The target was methylated-DNA--protein-cysteine methyltransferase from Corynebacterium.

Target sequence: MFRLIDSPLGPLRLQASPRGVSRVEFTAASTLQEAVGGVEEGGIEKRSADVLDAAQAQLAEYFAGQRRAFELPLDPPATTDFRAAVHAQLAEIGYGETVTYRDVAKLLGRPGATRAVGSACGANPLLIVRPCHRVLRSDGGLGGYAGGLEAKRFLLTLEEN

Starting binder sequence: DIQKFIDIVYKKLAKILKTKDKKKRKRLAKDAMKFIEKFRKDNKDDKDAKYAANLMIYLLKQVLKFLESQ

Co-folded model of the target and the binder:
Amino acid sequence: MFRLIDSPLGPLRLQASPRGVSRVEFTAASTLQEAVGGVEEGGIEKRSADVLDAAQAQLAEYFAGQRRAFELPLDPPATTDFRAAVHAQLAEIGYGETVTYRDVAKLLGRPGATRAVGSACGANPLLIVRPCHRVLRSDGGLGGYAGGLEAKRFLLTLEEN
Amino acid sequence: DIQKFIDIVYKKLAKILKTKDKKKRKRLAKDAMKFIEKFRKDNKDDKDAKYAANLMIYLLKQVLKFLESQ
Repeated sequence: MFRLIDSPLGPLRLQASPRGVSRVEFTAASTLQEAVGGVEEGGIEKRSADVLDAAQAQLAEYFAGQRRAFELPLDPPATTDFRAAVHAQLAEIGYGETVTYRDVAKLLGRPGATRAVGSACGANPLLIVRPCHRVLRSDGGLGGYAGGLEAKRFLLTLEEN
Repeated sequence: DIQKFIDIVYKKLAKILKTKDKKKRKRLAKDAMKFIEKFRKDNKDDKDAKYAANLMIYLLKQVLKFLESQ
């Protein structure tokens, strides 16, 4: 089940199962008209709808500066053990804090894997909720972001206050 | 200096998002628009500055649209 929601950065696509939020991503759709055709699917389970309602509400609170941490059940797609470890480490980065790709590699016991950490961050299915926007290059540069670097810079600015 | 302009606008947009009072929001939005328009006017011969200003106007409108949907 999925839902399109408004955000200050444009439409977000939320996807959920009865077990939890499975995807949060910025949509490439150019207008809300194109997005409306995928807002709801007939025959959806109530648990999946309840998960999407919680995710939508918590994202609205986050953008309003009223929420610093998400309390959502998560059901991300299966991935490699390494990518799963990186994604779990992203969840430990506090609101308004940043770490480097090198820091994450070191924390995972793989100090030479900085490029692989970057790739894993780019494969994060749960933007904002698992905060890959809080990972920077060692030189302070943004690196990459699946939602685009302007979105990354804005999220970091939002979290500075 | 275009990046400094963008950073200032992002801070203004973040403040608008975090402000609950609707009258204060409208004042902050009007002030943000004036700031962006002044930058655009002061840099009218710089294509990159004009593009940045237009992008910031678009983003301000998206912020306001989001707030109205809440």

All structures and effects on binding were computational predictions, and none was measured.

The swap K18→R ranked worse than the starting parent sequence. In binder helix 1, K18 had rested against target G65 and L158 and hydrogen-bonded to the L158 backbone. Arginine kept that bond and added bonds to target Y95 and the N161 backbone, but its packing shifted to N161. The added bonds may not have compensated for the shift.

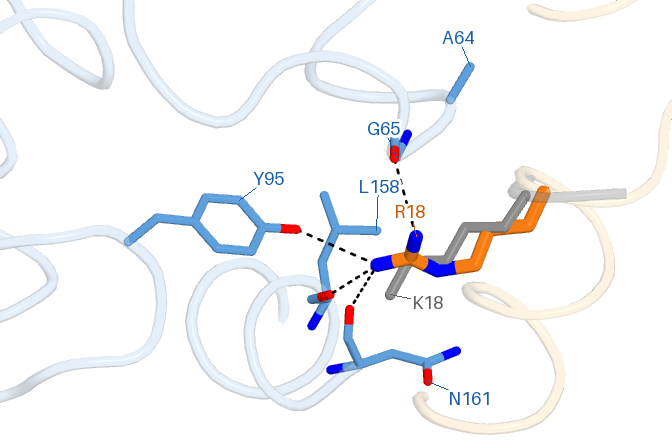
K18→R beside target G65, Y95, L158 and N161, with the old side chain in gray, the new one in orange and target residues in blue. Throughout, dashed lines are the polar contacts of just the one model drawn; a bond that most other predictions lack is treated as absent in the text.

Y10→W was predicted to bind far more weakly. Y10, also in helix 1, had lain against R153, F154 and T157 on a target helix. With tryptophan, the binder could not be placed reliably, perhaps because the larger ring did not fit.

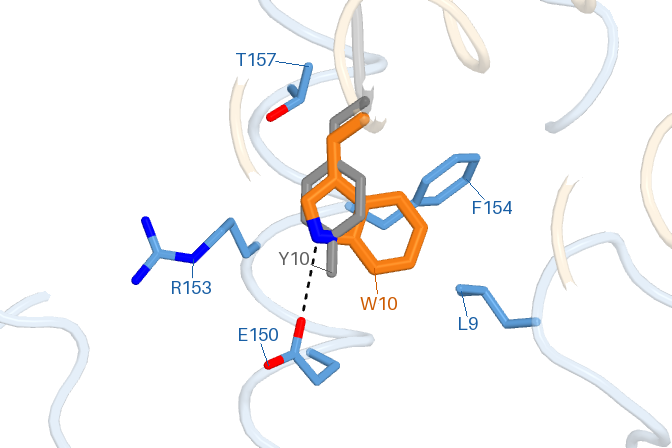
Y10→W with target E150, R153, F154 and T157.

L13→E + K18→D + Q70→M was expected to reduce affinity sharply, and its binding mode was uncertain. Binder L13 had contacted target F154, while Q70, at the binder's tail, had only grazed target A60. Placing carboxylates beside the target's hydrophobic F154 and L158 was a plausible cause, although no swap was isolated.

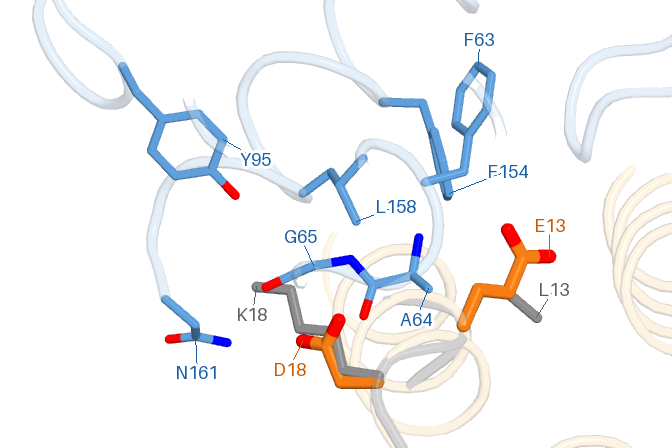
L13→E and K18→D overlaid on the parent's pose, near target G65, F154 and L158.

A14→S + Q62→G + Q70→V ranked far worse. Serine still touched target L158, the other swapped positions remained marginal, and binder L59 gained target F154, so the contacts did not explain the loss. A hydroxyl beside leucine, or a glycine destabilizing binder helix 3, could have contributed.

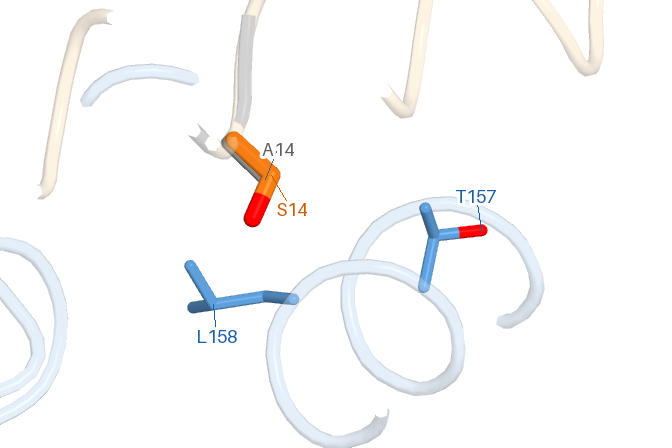
A14→S beside target T157 and L158.

Y10→S + K18→F + Q70→Y was expected to hurt binding greatly. The new phenylalanine met target A64, G65, L158 and N161, and the new tyrosine met target A60, E61 and A64. Serine, however, kept only target T157, and binder Q3 lost target R153. Removing the ring from position 10 probably outweighed the added packing.

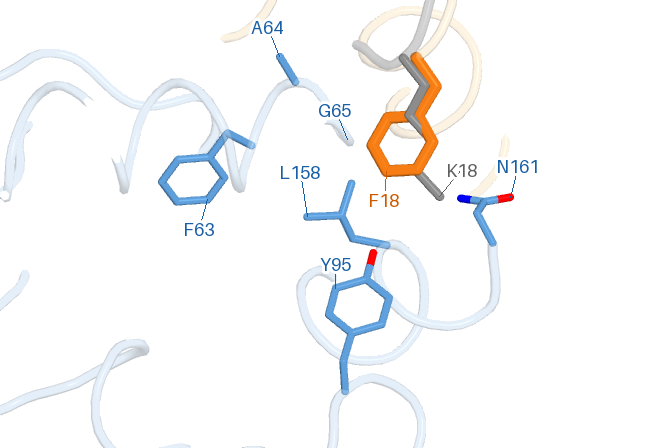
K18→F, from the combined swap, with target A64, G65, L158 and N161.

K18→F alone ranked about level with the parent sequence, which was retained. The ring packed as in the previous design, trading the hydrogen bond to target L158 for broader contact. This suggested that the previous loss involved Y10→S, Q70→Y or both.

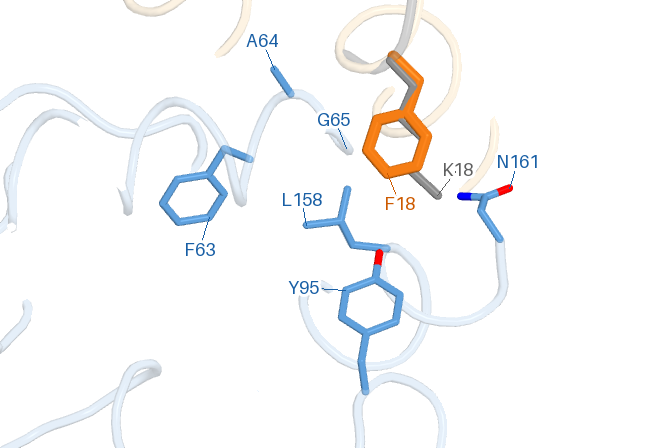
The single swap K18→F with target A64, G65, L158 and N161.

L59→I + F66→Y + S69→N, all in helix 3, was predicted to bind more weakly. Isoleucine lost the contact that leucine had made with target L9. Binder F66 had spanned target D6, S7, P8, A60 and F63, whereas tyrosine no longer engaged A60 or F63. Position 69 still only brushed target D6. Reduced hydrophobic packing was the likely cost.

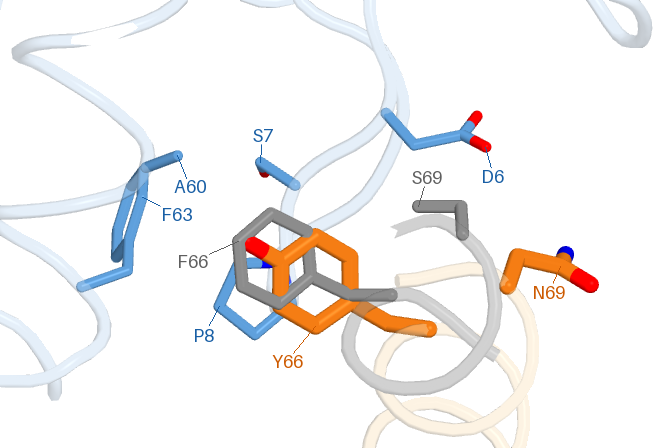
F66→Y and S69→N near target D6, S7, P8, A60 and F63.

Q3→N + A14→E + F66→I ranked far worse and gave no dependable model of the complex. It shortened the side chain facing target R153, put a charge where alanine had met target L158, and removed the broad ring at binder position 66. Any of these could have mattered.

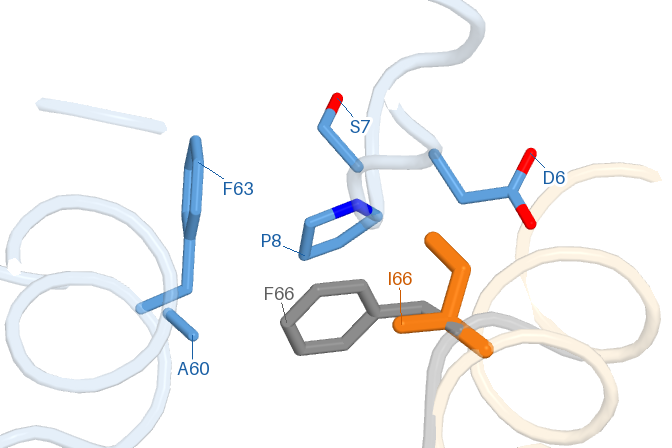
F66→I overlaid on the parent's pose, with target D6, S7, P8, A60 and F63.

A large drop in affinity was predicted for K18→Q + V63→A + F66→N, and the binder's placement was unresolved. Binder V63 and F66 had both covered target P8, so smaller or more polar replacements may have left that proline poorly buried.

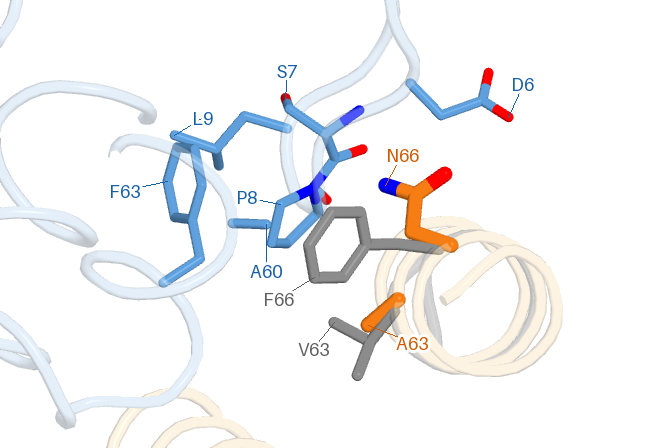
V63→A and F66→N overlaid on the parent's pose, near target P8, L9, A60 and F63.

Q62→S was expected to enhance affinity, and this design became the parent sequence. Glutamine had only skimmed the target loop at S7, P8 and G10, whereas serine hydrogen-bonded to the P8 backbone. A short hydroxyl side chain apparently suited the close approach of helix 3 to this loop.

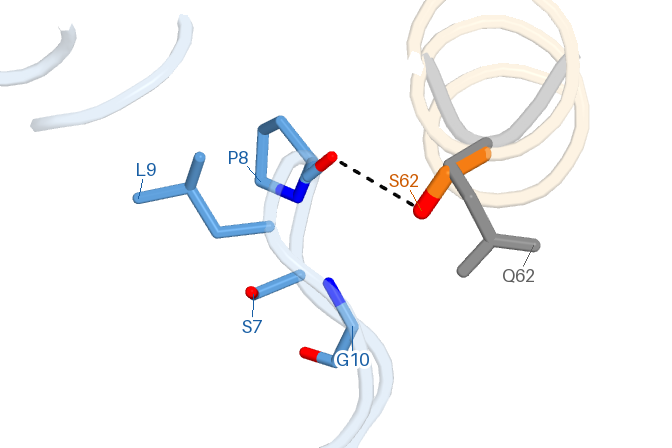
Q62→S beside target S7, P8, L9 and G10.

A14→I left predicted binding essentially unchanged and was not adopted. Isoleucine reached beyond target L158 to F154 and T157. However, binder K18 lost its hold on L158 and binder S62 lost its bond to target P8, which may have offset the gain.

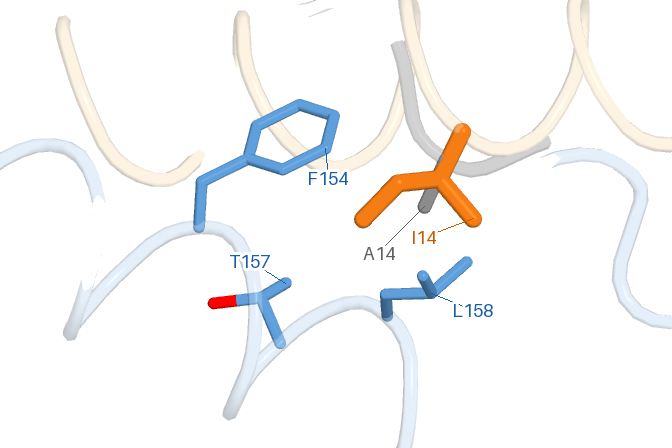
A14→I with target F154, T157 and L158.

A14→I + K18→R + V63→T ranked better, and these swaps joined S62 in the parent sequence. Isoleucine again covered target F154, T157 and L158, arginine bonded to the backbones of target L158 and N161, and threonine preserved the contact with target P8. Binder Y10 and L55 gained contacts with target E150, and binder S62 exchanged its bond to P8 for packing. Binder D7 lost a salt bridge to target R153, and binder L17 lost target F154. Alone, A14→I had been neutral and K18→R unfavorable in the starting sequence, so the gain could have come from V63→T or from the combination.

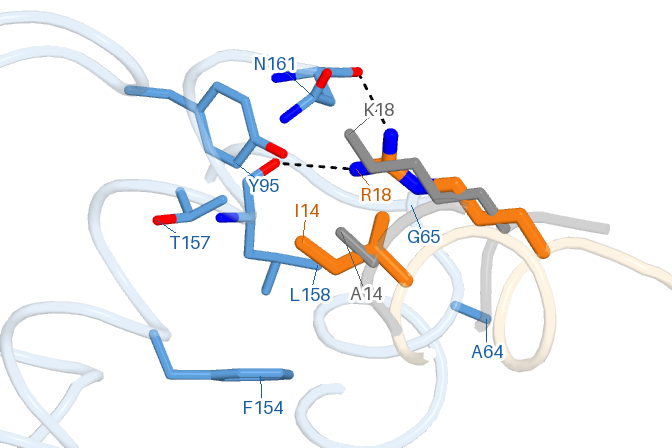
A14→I and K18→R near target F154, T157, L158 and N161.

K11→Q + L17→V + Q70→L was expected to hurt binding relative to the new parent sequence. Glutamine gained a hydrogen bond to target N161 and position 70 stayed peripheral, but valine contacted target A64 in place of P8. Losing that proline contact was a possible cause.

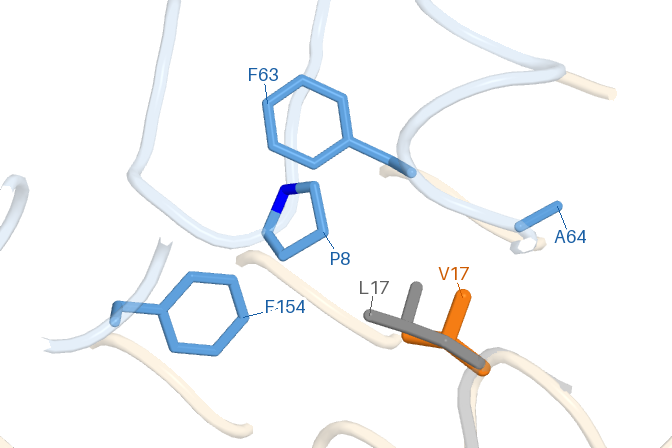
L17→V with target P8, F63, A64 and F154.

L17→M + L59→V + Q70→L was predicted to bind much more weakly. Methionine retained target P8, and the tail still scarcely reached the target. Valine lost target L9, and binder I14 lost target F154. As with the earlier isoleucine, a β-branched side chain at position 59 seemed unable to reach L9, though neither was tested alone.

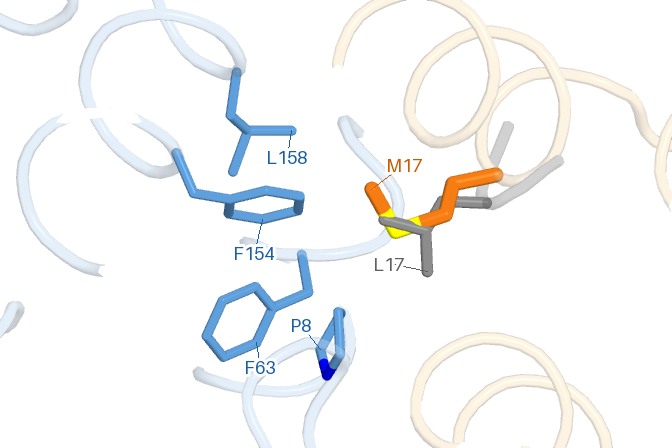
L17→M with target P8, F63, F154 and L158.

L17→W ranked far worse, with no reliable bound arrangement. Leucine had sat against target P8, close to F63 and F154, and the indole was probably too bulky for that space.

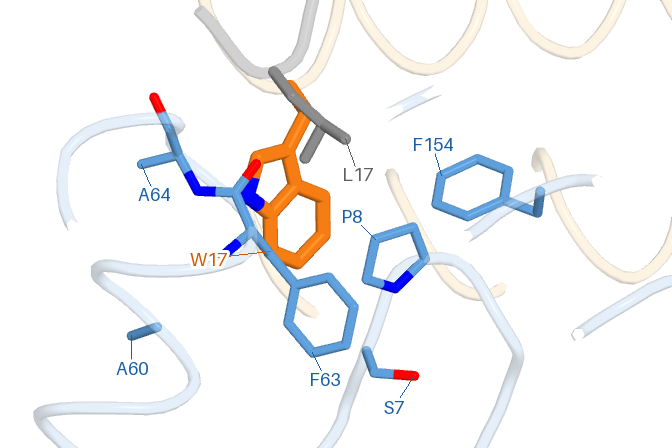
L17→W among target P8, A60, F63, A64 and F154.

Y10→H + K50→R + L59→R was predicted to bind more tightly and was adopted. Histidine gave up target T157 but stayed against R153 and F154 and hydrogen-bonded to E150. Binder R59 kept the packing against target L9, bonded to its backbone and formed a salt bridge with target E150, so its long chain and charged tip appeared to suit both neighbors. Binder D7 regained its salt bridge to target R153, and binder M56 met E150. Position 50 made no lasting contact before or after, making the other swaps likelier contributors, although their effects were not separated.

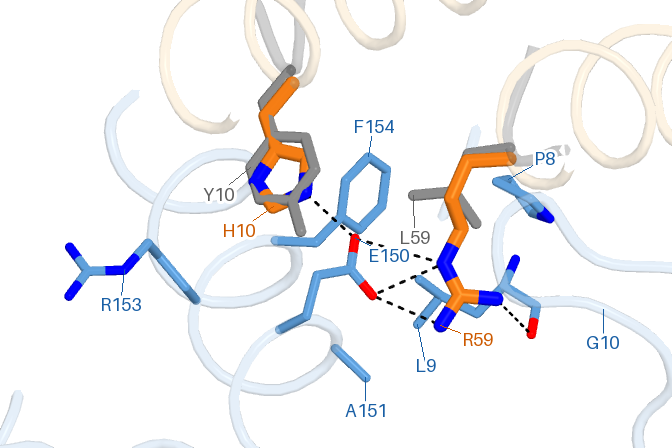
Y10→H and L59→R with target L9, E150, R153 and F154.

This design was the best overall and ranked far better than the start, with a confidently predicted interface. It carried Y10→H + A14→I + K18→R + K50→R + L59→R + Q62→S + V63→T.

Final binder sequence: DIQKFIDIVHKKLIKILRTKDKKKRKRLAKDAMKFIEKFRKDNKDDKDARYAANLMIYRLKSTLKFLESQ

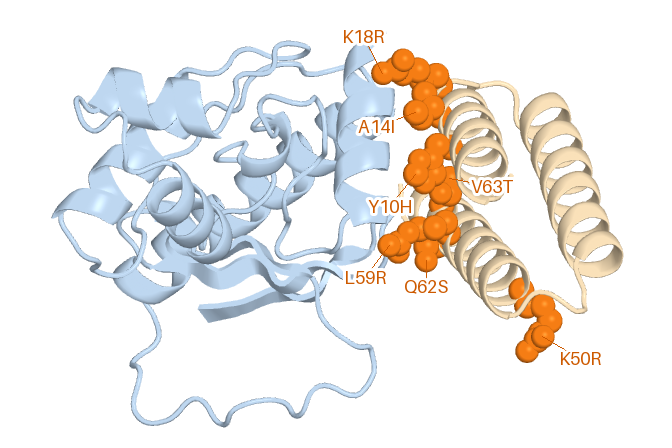
The final complex, with the target in pale blue, the binder in pale orange and side chains that differ from the start as orange spheres.

Overall, the predictions favored a binder that covered the target's hydrophobic surface with closely fitting side chains and paired with the charges beside it. On binder helix 1, this meant a modest ring at position 10 against target R153 and F154, nonpolar residues at 13 and 14 over target F154 and L158, and leucine at 17 against target P8. Binder D7 paired with target R153, and a long basic residue at 18 bonded to the target L158 backbone, although phenylalanine was tolerated there and arginine appeared in a better design only alongside other swaps.

On helix 3, the favored design had arginine at 59 linking target L9 and E150, serine at 62 and threonine at 63 against target P8, and phenylalanine at 66 reaching from that loop to target A60 and F63. Of the retained swaps, only Q62→S was shown to improve the ranking by itself. The predictions argued directly against tryptophan at binder positions 10 and 17. Less certainly, because these came in combinations, they disfavored serine at 10, acidic or polar residues at 13 and 14, β-branched residues at 59, and the replacements tried for F66.